Scientist: The target is fungal DNA-directed RNA polymerase II subunit RPB7.

Its sequence is: MLFALTLLILFFLRELTHTILLHPSYFGAQLEDYLRQKLYEDVEGTCSGKHGYIISVVQITDIGEGKIMPSTGQAKFRTGYTAIVMKPFKGEVVDAKVVNVNKMGFFAMVGPLQVFVSCHLTHADMKFDPSVSPPCYRSNDEVIQKGTKVRIQIVGCRVEANDMFAIGTIKKDYLGQIRDD

The starting minibinder is: NKYAGMTAPDQLIFLMEKDGMTVAQLHDHLMAVYLKILNKVGGLSEEDRAAQRDAMESFVDEMIAGVKAAM

Backbone model:
């Protein structure tokens, strides 16, 4: 199943800033290259509380002048850049892959984003079946287990300074298991 | 919102062209970033961690397929 819709609605190009500290030994012809490398190492794969996960730096837009910090002798560079970020919004419908199932509900992933669907937000006839390994949610028409592809509507999300999570539902006719027919 | 019309495949193609990356290098880059995110997640059993890694790999494969289709 192609996740094309999810790619369209969760990914954004954003302008961001990051402060880099450098030892004066890096001052010279290769300073800009080192700043670029340090920027990528510092920000890619982090969660910005306002912007979500930073997936990839696209372009450096500004390299400030180094301000020497008297206490350490390091130079402080305030760097502007653009990056691809991933952030969920309430009401969005996403395609995800189930990674864990328990009696409280199931967890699914959309790239780096974890989405929890409560057992109360599954279809009315769907029951938790602990008798199989791994456990699943089962109805006459559906089986949701580890590895199942599911269509989920985001009903809530929080983006914290260092963490991001979402709550979803499959309790509508067009949501739930995606079949590979 | 000034970025709302730009798709992820288009953004990734721009990145590839600017940095001179092949599709294989883009795949490896995205995997490295996603694994960095996963490595920060605590409290996962080895089985749960593997399941999340597999889901992330599947998602990267779909991103790469989207890039190839747009090229």
């Amino acid at each position: 199943m192609l996740f094309a819709l999810t790619l369209l609605i969760l990914f954004f190009l954003r302008e961001l800033t990051h402060t880099i500290l450098l030892h004066p030994s890096y001052f010279g012809a290769q300073l800009e290259d080192y700043l670029r490398q340090k920027l990528y190492e510092d920000v890619e794969g982090t969660c910005s509380g306002k912007h979500g996960y930073i997936i990839s730096v696209v372009q450096i837009t500004d390299i400030g002048e180094g301000k020497i910090m008297p206490s350490t002798g390091q130079a402080k560079f305030r760097t502007g850049y653009t990056a691809i970020v991933m952030k969920p919004f309430k009401g969005e419908v996403v395609d995800a892959k189930v990674v864990n199932v328990n009696k409280m509900g199931f967890f699914a992933m959309v790239g780096p984003l974890q989405v929890f669907v409560s057992c109360h937000l599954t279809h009315a006839d769907m029951k938790f079946d602990p008798s199989v390994s791994p456990p699943c949610y089962r109805s006459n028409d559906e089986v949701i287990q580890k590895g199942t592809k599911v269509r989920i509507q985001i009903v809530g999300c929080r983006v914290e300074a260092n963490d991001m999570f979402a709550i979803g539902t499959i309790k509508k006719d067009y949501l739930g298991q995606i079949r590979d027919d | 919102n000034k970025y709302a019309g730009m798709t992820a495949p288009d953004q990734l193609i721009f990145l590839m062209e600017k940095d001179g990356m092949t599709v294989a290098q883009l795949h490896d880059h995205l995997m490295a970033v996603y694994l960095k995110i996963l490595n920060k997640v605590g409290g996962l059993s080895e089985e749960d961690r593997a399941a999340q890694r597999d889901a992330m790999e599947s998602f990267v494969d779909e991103m790469i397929a989207g890039v190839k289709a747009a090229m």

All structures and binding effects here are computed predictions, with no experimental measurements behind them.

The first mutant changes binder Phe59 to Met. In helix 3, this phenylalanine nestles among target Phe3, Thr6, Leu7, Phe11, Val110 and Gly111. What happens?

Colleague: Predicted affinity is far lower, so the starting design remains the template, the best design so far. Of those partners, methionine keeps only Phe3 and Gly111, and binder Met56 loses target Pro112. Lost packing may contribute, though these contacts alone don't establish the cause.

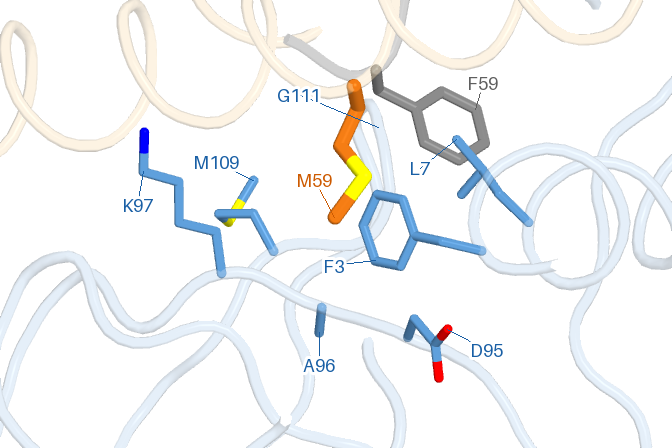
Binder Phe59 to Met near target Phe3, Leu7 and Gly111, with the old side chain gray, the new one orange and target residues blue. Here and below, any dashes link polar atoms that lie close in one sampled model; only those that persist from model to model count as bonds in the text.

Scientist: In the same helix, binder Ala55 lies against target Lys97 and Met109. What about Ala55 to Trp?

Colleague: That is a poorer predicted binder, and alanine stays. Tryptophan touches target Ala96, Lys97 and Lys149 and hydrogen-bonds to the Met109 backbone. Contacts shift elsewhere, with some gains, but binder Leu12 loses target Ile84 and binder Tyr34 loses target Gly111. The bulky ring may disturb how the helices sit.

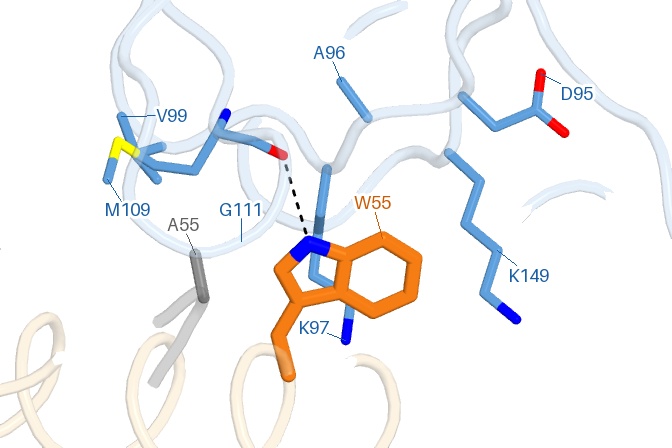
Binder Ala55 to Trp, with target Ala96, Lys97, Met109 and Lys149.

Scientist: And binder Ile37 to Leu, in helix 2? The isoleucine contacts target Gly45, Tyr53 and Pro112.

Colleague: Predicted binding is essentially unchanged, so the template keeps isoleucine. Leucine meets the same partners and adds target Thr46, while a little packing is lost elsewhere. Either branched hydrophobic side chain seems to fit.

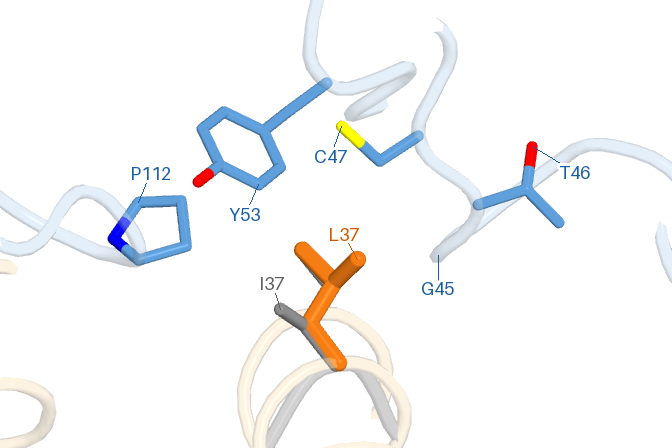
Binder Ile37 to Leu, with target Gly45, Thr46, Tyr53 and Pro112.

Scientist: Binder Val41, in the loop after helix 2, has no consistent contact with the target. What does Val41 to Arg do?

Colleague: Predicted affinity is higher, and this mutant becomes the template. Arginine forms a salt bridge with target Asp163, hydrogen-bonds to Tyr53 and the Pro112 backbone, and rests against Gln114. Its length and positive charge probably let it engage polar groups beyond valine's reach.

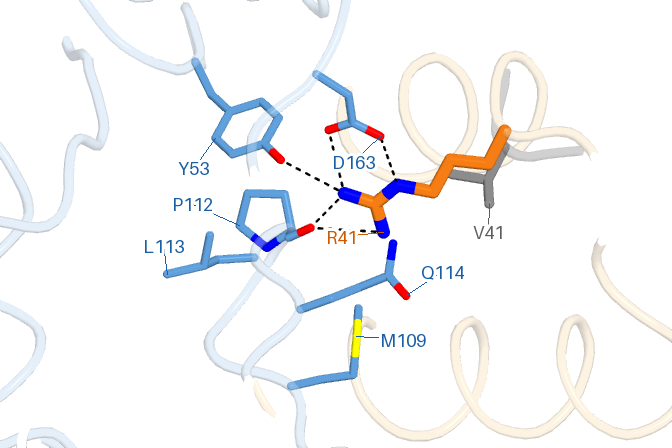
Binder Val41 to Arg, with target Tyr53, Pro112, Gln114 and Asp163.

Scientist: At the binder's N-terminus, Asn1 also lacks a steady partner. How does Asn1 to Ser fare?

Colleague: It makes little difference to predicted binding and isn't carried forward. Serine finds no lasting contact either, which is probably why the swap hardly matters.

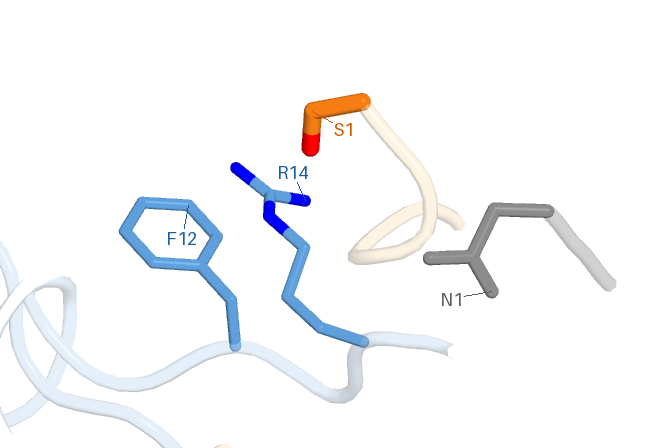
Binder Asn1 to Ser near target Phe12 and Arg14, with the old binder laid onto the new pose.

Scientist: Nearby in that loop, binder Tyr3 leans on target Leu13. What about Tyr3 to Met?

Colleague: The mutant is about as likely to bind, by the model, and tyrosine stays. Methionine also covers target Leu13, suggesting that this hydrophobic contact doesn't require a ring.

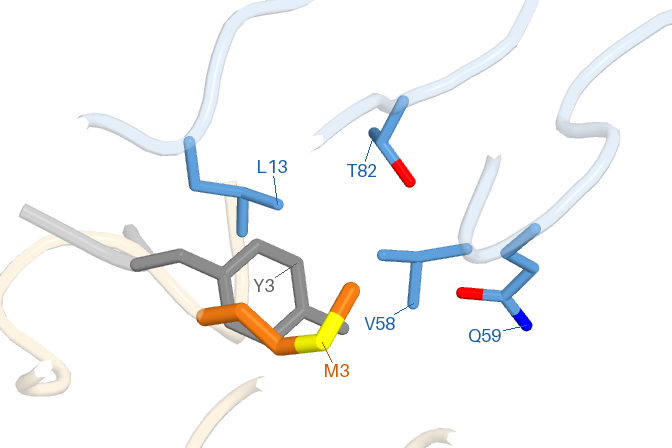
Binder Tyr3 to Met, with target Leu13 and Thr82.

Scientist: Just before helix 1, binder Thr7 touches target Leu8. What comes of Thr7 to Lys?

Colleague: Predicted affinity holds about level, so the template stands. Lysine still touches target Leu8, perhaps through its hydrocarbon stem, and its charge gains no partner.

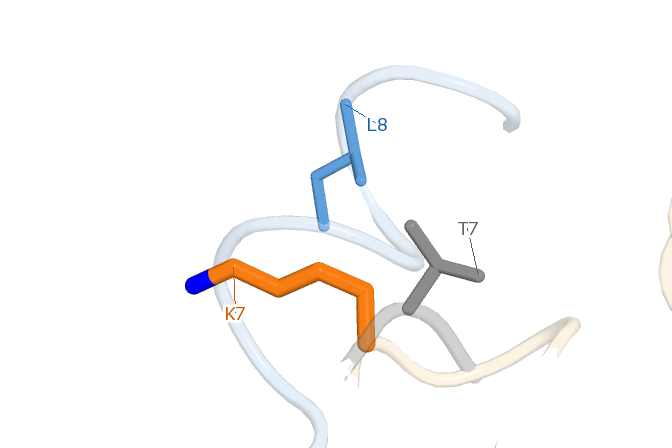
Binder Thr7 to Lys, beside target Leu8.

Scientist: Within helix 1, binder Phe14 rests on target Val58. How about Phe14 to His?

Colleague: It is expected neither to help nor to hurt, and phenylalanine is retained. Histidine only grazes target Val58, so close packing from this position seems to contribute little.

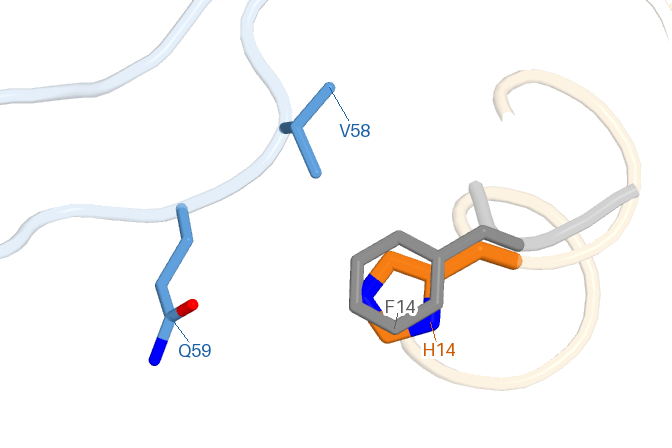
Binder Phe14 to His, with target Val58 and Gln59.

Scientist: In helix 3 of the template, binder Gln52 contacts target Met109 and Gln114, with a hydrogen bond to the latter. What does Gln52 to Met do?

Colleague: Predicted binding is improved, and Met52 joins Arg41 in the template. Methionine gives up the hydrogen bond but stays against both residues. Elsewhere, binder Gln11 gains a hydrogen bond to the backbone of target Phe11 and a contact with Phe12. A flexible chain with more nonpolar surface may suit target Met109 better than an amide does.

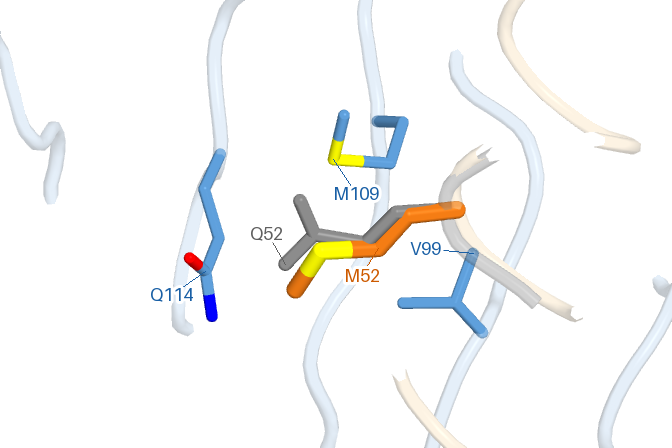
Binder Gln52 to Met, with target Val99, Met109 and Gln114.

Scientist: With that methionine lying against target Met109 and Gln114, what follows from binder Met52 to Lys?

Colleague: It is a comparable predicted binder, so methionine stays. Lysine lies along target Val99 and Met109 and hydrogen-bonds to Gln114. Its long hydrocarbon stem plausibly stands in for methionine, so a polar tip appears acceptable here.

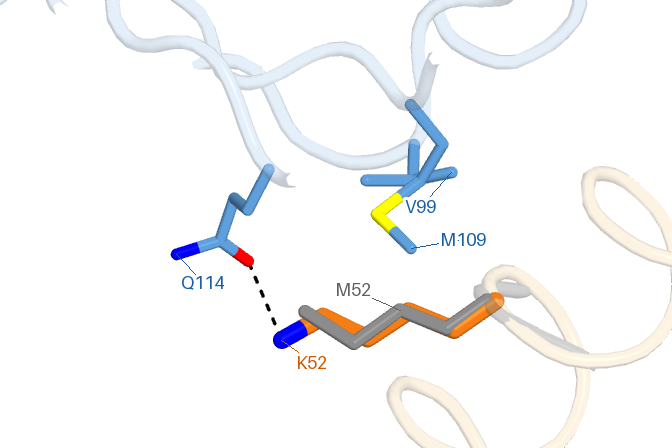
Binder Met52 to Lys, with target Val99, Met109 and Gln114.

Scientist: Binder Asp19, in helix 1, only brushes target Tyr40, Val57 and Val58. What about Asp19 to Arg?

Colleague: This mutant is more likely to bind, by the model, and becomes the template. Arginine makes a salt bridge with target Glu44, lies against Tyr40, and hydrogen-bonds to both Tyr40 and the Val57 backbone. Binder Leu15 also gains contact with target Ser56. The likely reason is that a long, positive side chain complements this acidic spot, where a short, negative one offers little.

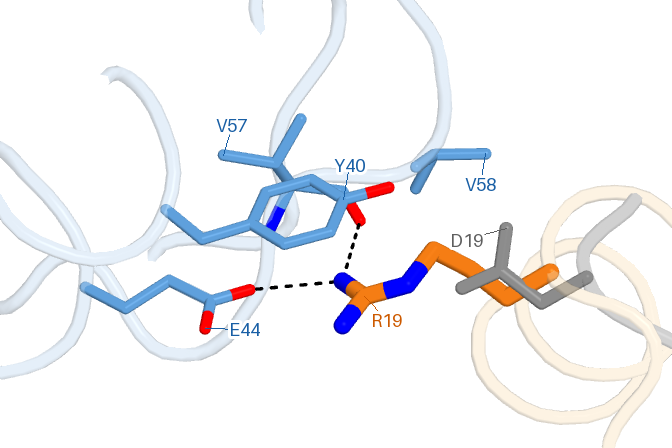
Binder Asp19 to Arg, with target Tyr40, Glu44, Val57 and Val58.

Scientist: In helix 2, binder Lys36 hydrogen-bonds to the backbone of target Glu41 and Glu44 and leans on Glu44. How does Lys36 to His compare?

Colleague: Predicted affinity is much the same, and lysine stays. Histidine trades those interactions for a contact with target Gly45. The hydrogen bonds may bring little net benefit, since water can also satisfy such groups.

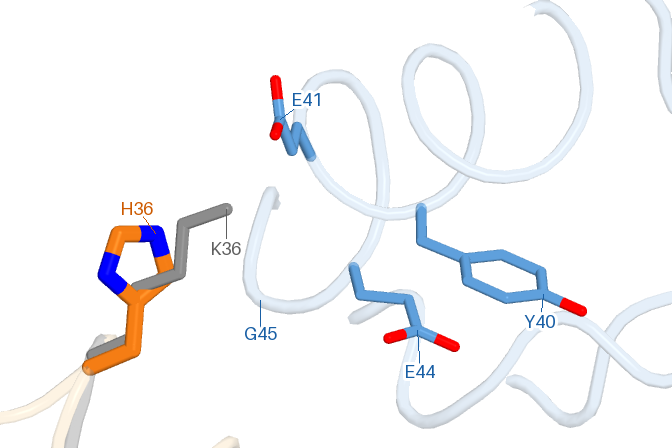
Binder Lys36 to His, with target Glu41, Glu44 and Gly45.

Scientist: Binder Phe59 still sits among target Phe3, Thr6, Leu7, Phe11, Val110 and Gly111. What happens with Phe59 to His?

Colleague: Predicted binding is about unchanged, and the template keeps phenylalanine. Histidine retains target Leu7, Phe11 and Gly111. Binder Tyr3 gains a hydrogen bond to target Thr82, and binder Glu62 a salt bridge with target Lys149, which might offset losses here and elsewhere.

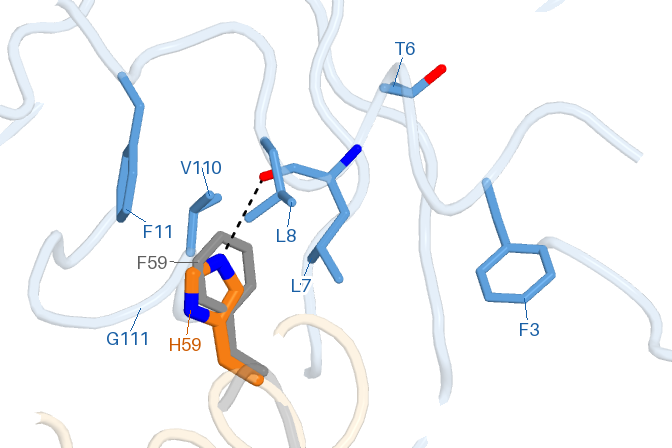
Binder Phe59 to His, with target Phe3, Leu7, Phe11 and Gly111.

Scientist: And binder Lys36 to Ile, replacing the side chain that bonds to the target backbone at Glu41 and Glu44?

Colleague: By the model, it is no more or less likely to bind, so it isn't adopted. Like histidine, isoleucine touches target Gly45 instead. Its side chain cannot hydrogen-bond, which supports the idea that lysine's bonds are dispensable.

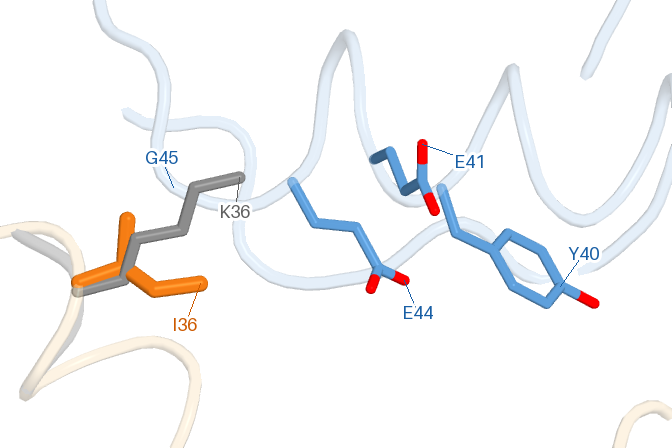
Binder Lys36 to Ile, with target Glu41, Glu44 and Gly45.

Scientist: Binder Arg41 pairs with target Asp163 and hydrogen-bonds to Tyr53 and the Pro112 backbone. What does Arg41 to Lys do?

Colleague: The two have similar predicted affinity, and arginine stays. Lysine loses the bond to target Tyr53 but preserves the salt bridge and the backbone bond. Reach and positive charge seem to be what this position calls for.

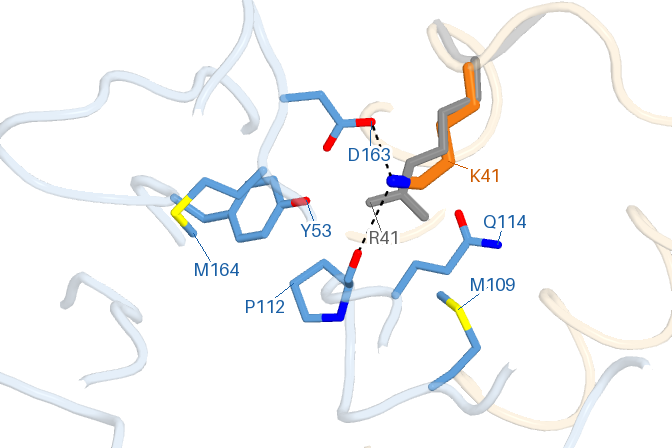
Binder Arg41 to Lys, with target Tyr53, Pro112 and Asp163.

Scientist: In helix 1, binder Ala8 touches target Leu7 and Phe11, and its backbone hydrogen-bonds to that of Leu7. What about Ala8 to Leu?

Colleague: There is no appreciable change in predicted binding, so alanine remains. Leucine touches both residues, but the backbone bond disappears, and binder Thr7 and Met63 lose target Leu8 and Phe11, respectively. The extra bulk appears merely to redistribute the packing.

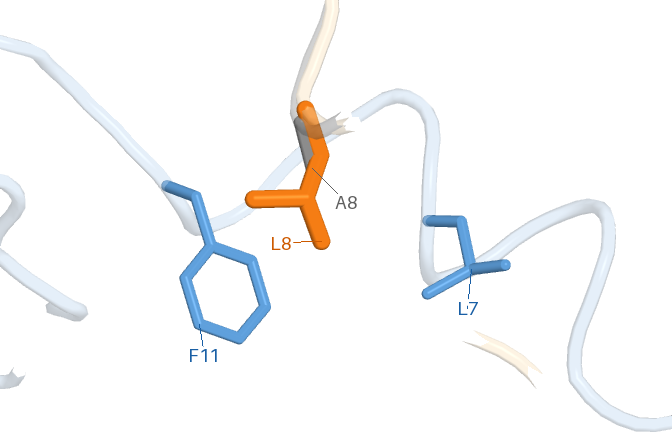
Binder Ala8 to Leu, with target Leu7 and Phe11.

Scientist: How does binder Phe59 to Asn fare, where the ring meets target Phe3, Thr6, Leu7, Phe11, Val110 and Gly111?

Colleague: It is about as good a predicted binder, and the template is unchanged. Asparagine keeps only target Gly111, while binder Glu62 again pairs with target Lys149. Lost packing therefore cannot by itself explain methionine's large predicted penalty. That substitution belongs to an earlier template, so the added arginines and Met52 might cushion changes here, but the contacts don't settle it.

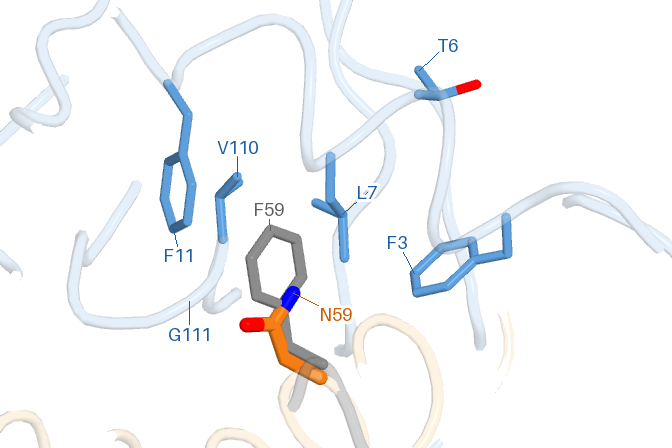
Binder Phe59 to Asn, with target Phe3, Leu7, Phe11 and Gly111.

Scientist: Which design comes out best overall?

Colleague: The one combining Asp19 to Arg, Val41 to Arg and Gln52 to Met. It is a far better predicted binder than the start, and its interface is modelled with confidence.

Its sequence is: NKYAGMTAPDQLIFLMEKRGMTVAQLHDHLMAVYLKILNKRGGLSEEDRAAMRDAMESFVDEMIAGVKAAM

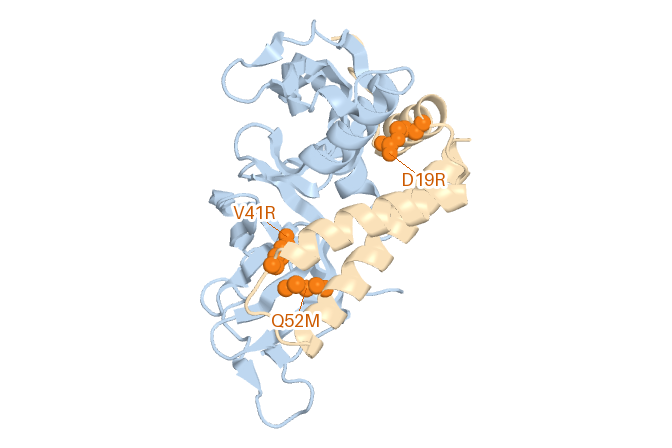
The whole final complex, with the target pale blue, the binder pale orange and the substituted binder side chains Arg19, Arg41 and Met52 as orange spheres.

Scientist: So what does this target want from a binder?

Colleague: The predictions favor long, positive side chains that reach its acidic residues: arginine at binder position 19 for target Glu44, and arginine or lysine at 41 for target Asp163. At binder position 52, they favor a flexible chain with a long nonpolar stretch, methionine or lysine, beside target Val99 and Met109.

The rest of the modelled interface spans all three helices. Binder Gln11 and Leu15 meet target Ile84, binder Tyr34 and Ile37 meet target Pro112, and binder Phe59 fills the patch around target Leu7 and Phe11. Of these, positions 11, 15 and 34 are never varied, so their importance is inferred from contacts alone. Binder positions 1, 3, 7, 8, 14, 36 and 37 accept the substitutions discussed without predicted gain.

The predictions argue against tryptophan's bulk at binder position 55, where alanine fits, and against aspartate at 19 or valine at 41. They also strongly disfavor methionine at 59 in the starting design, although histidine and asparagine are tolerated there in the improved one.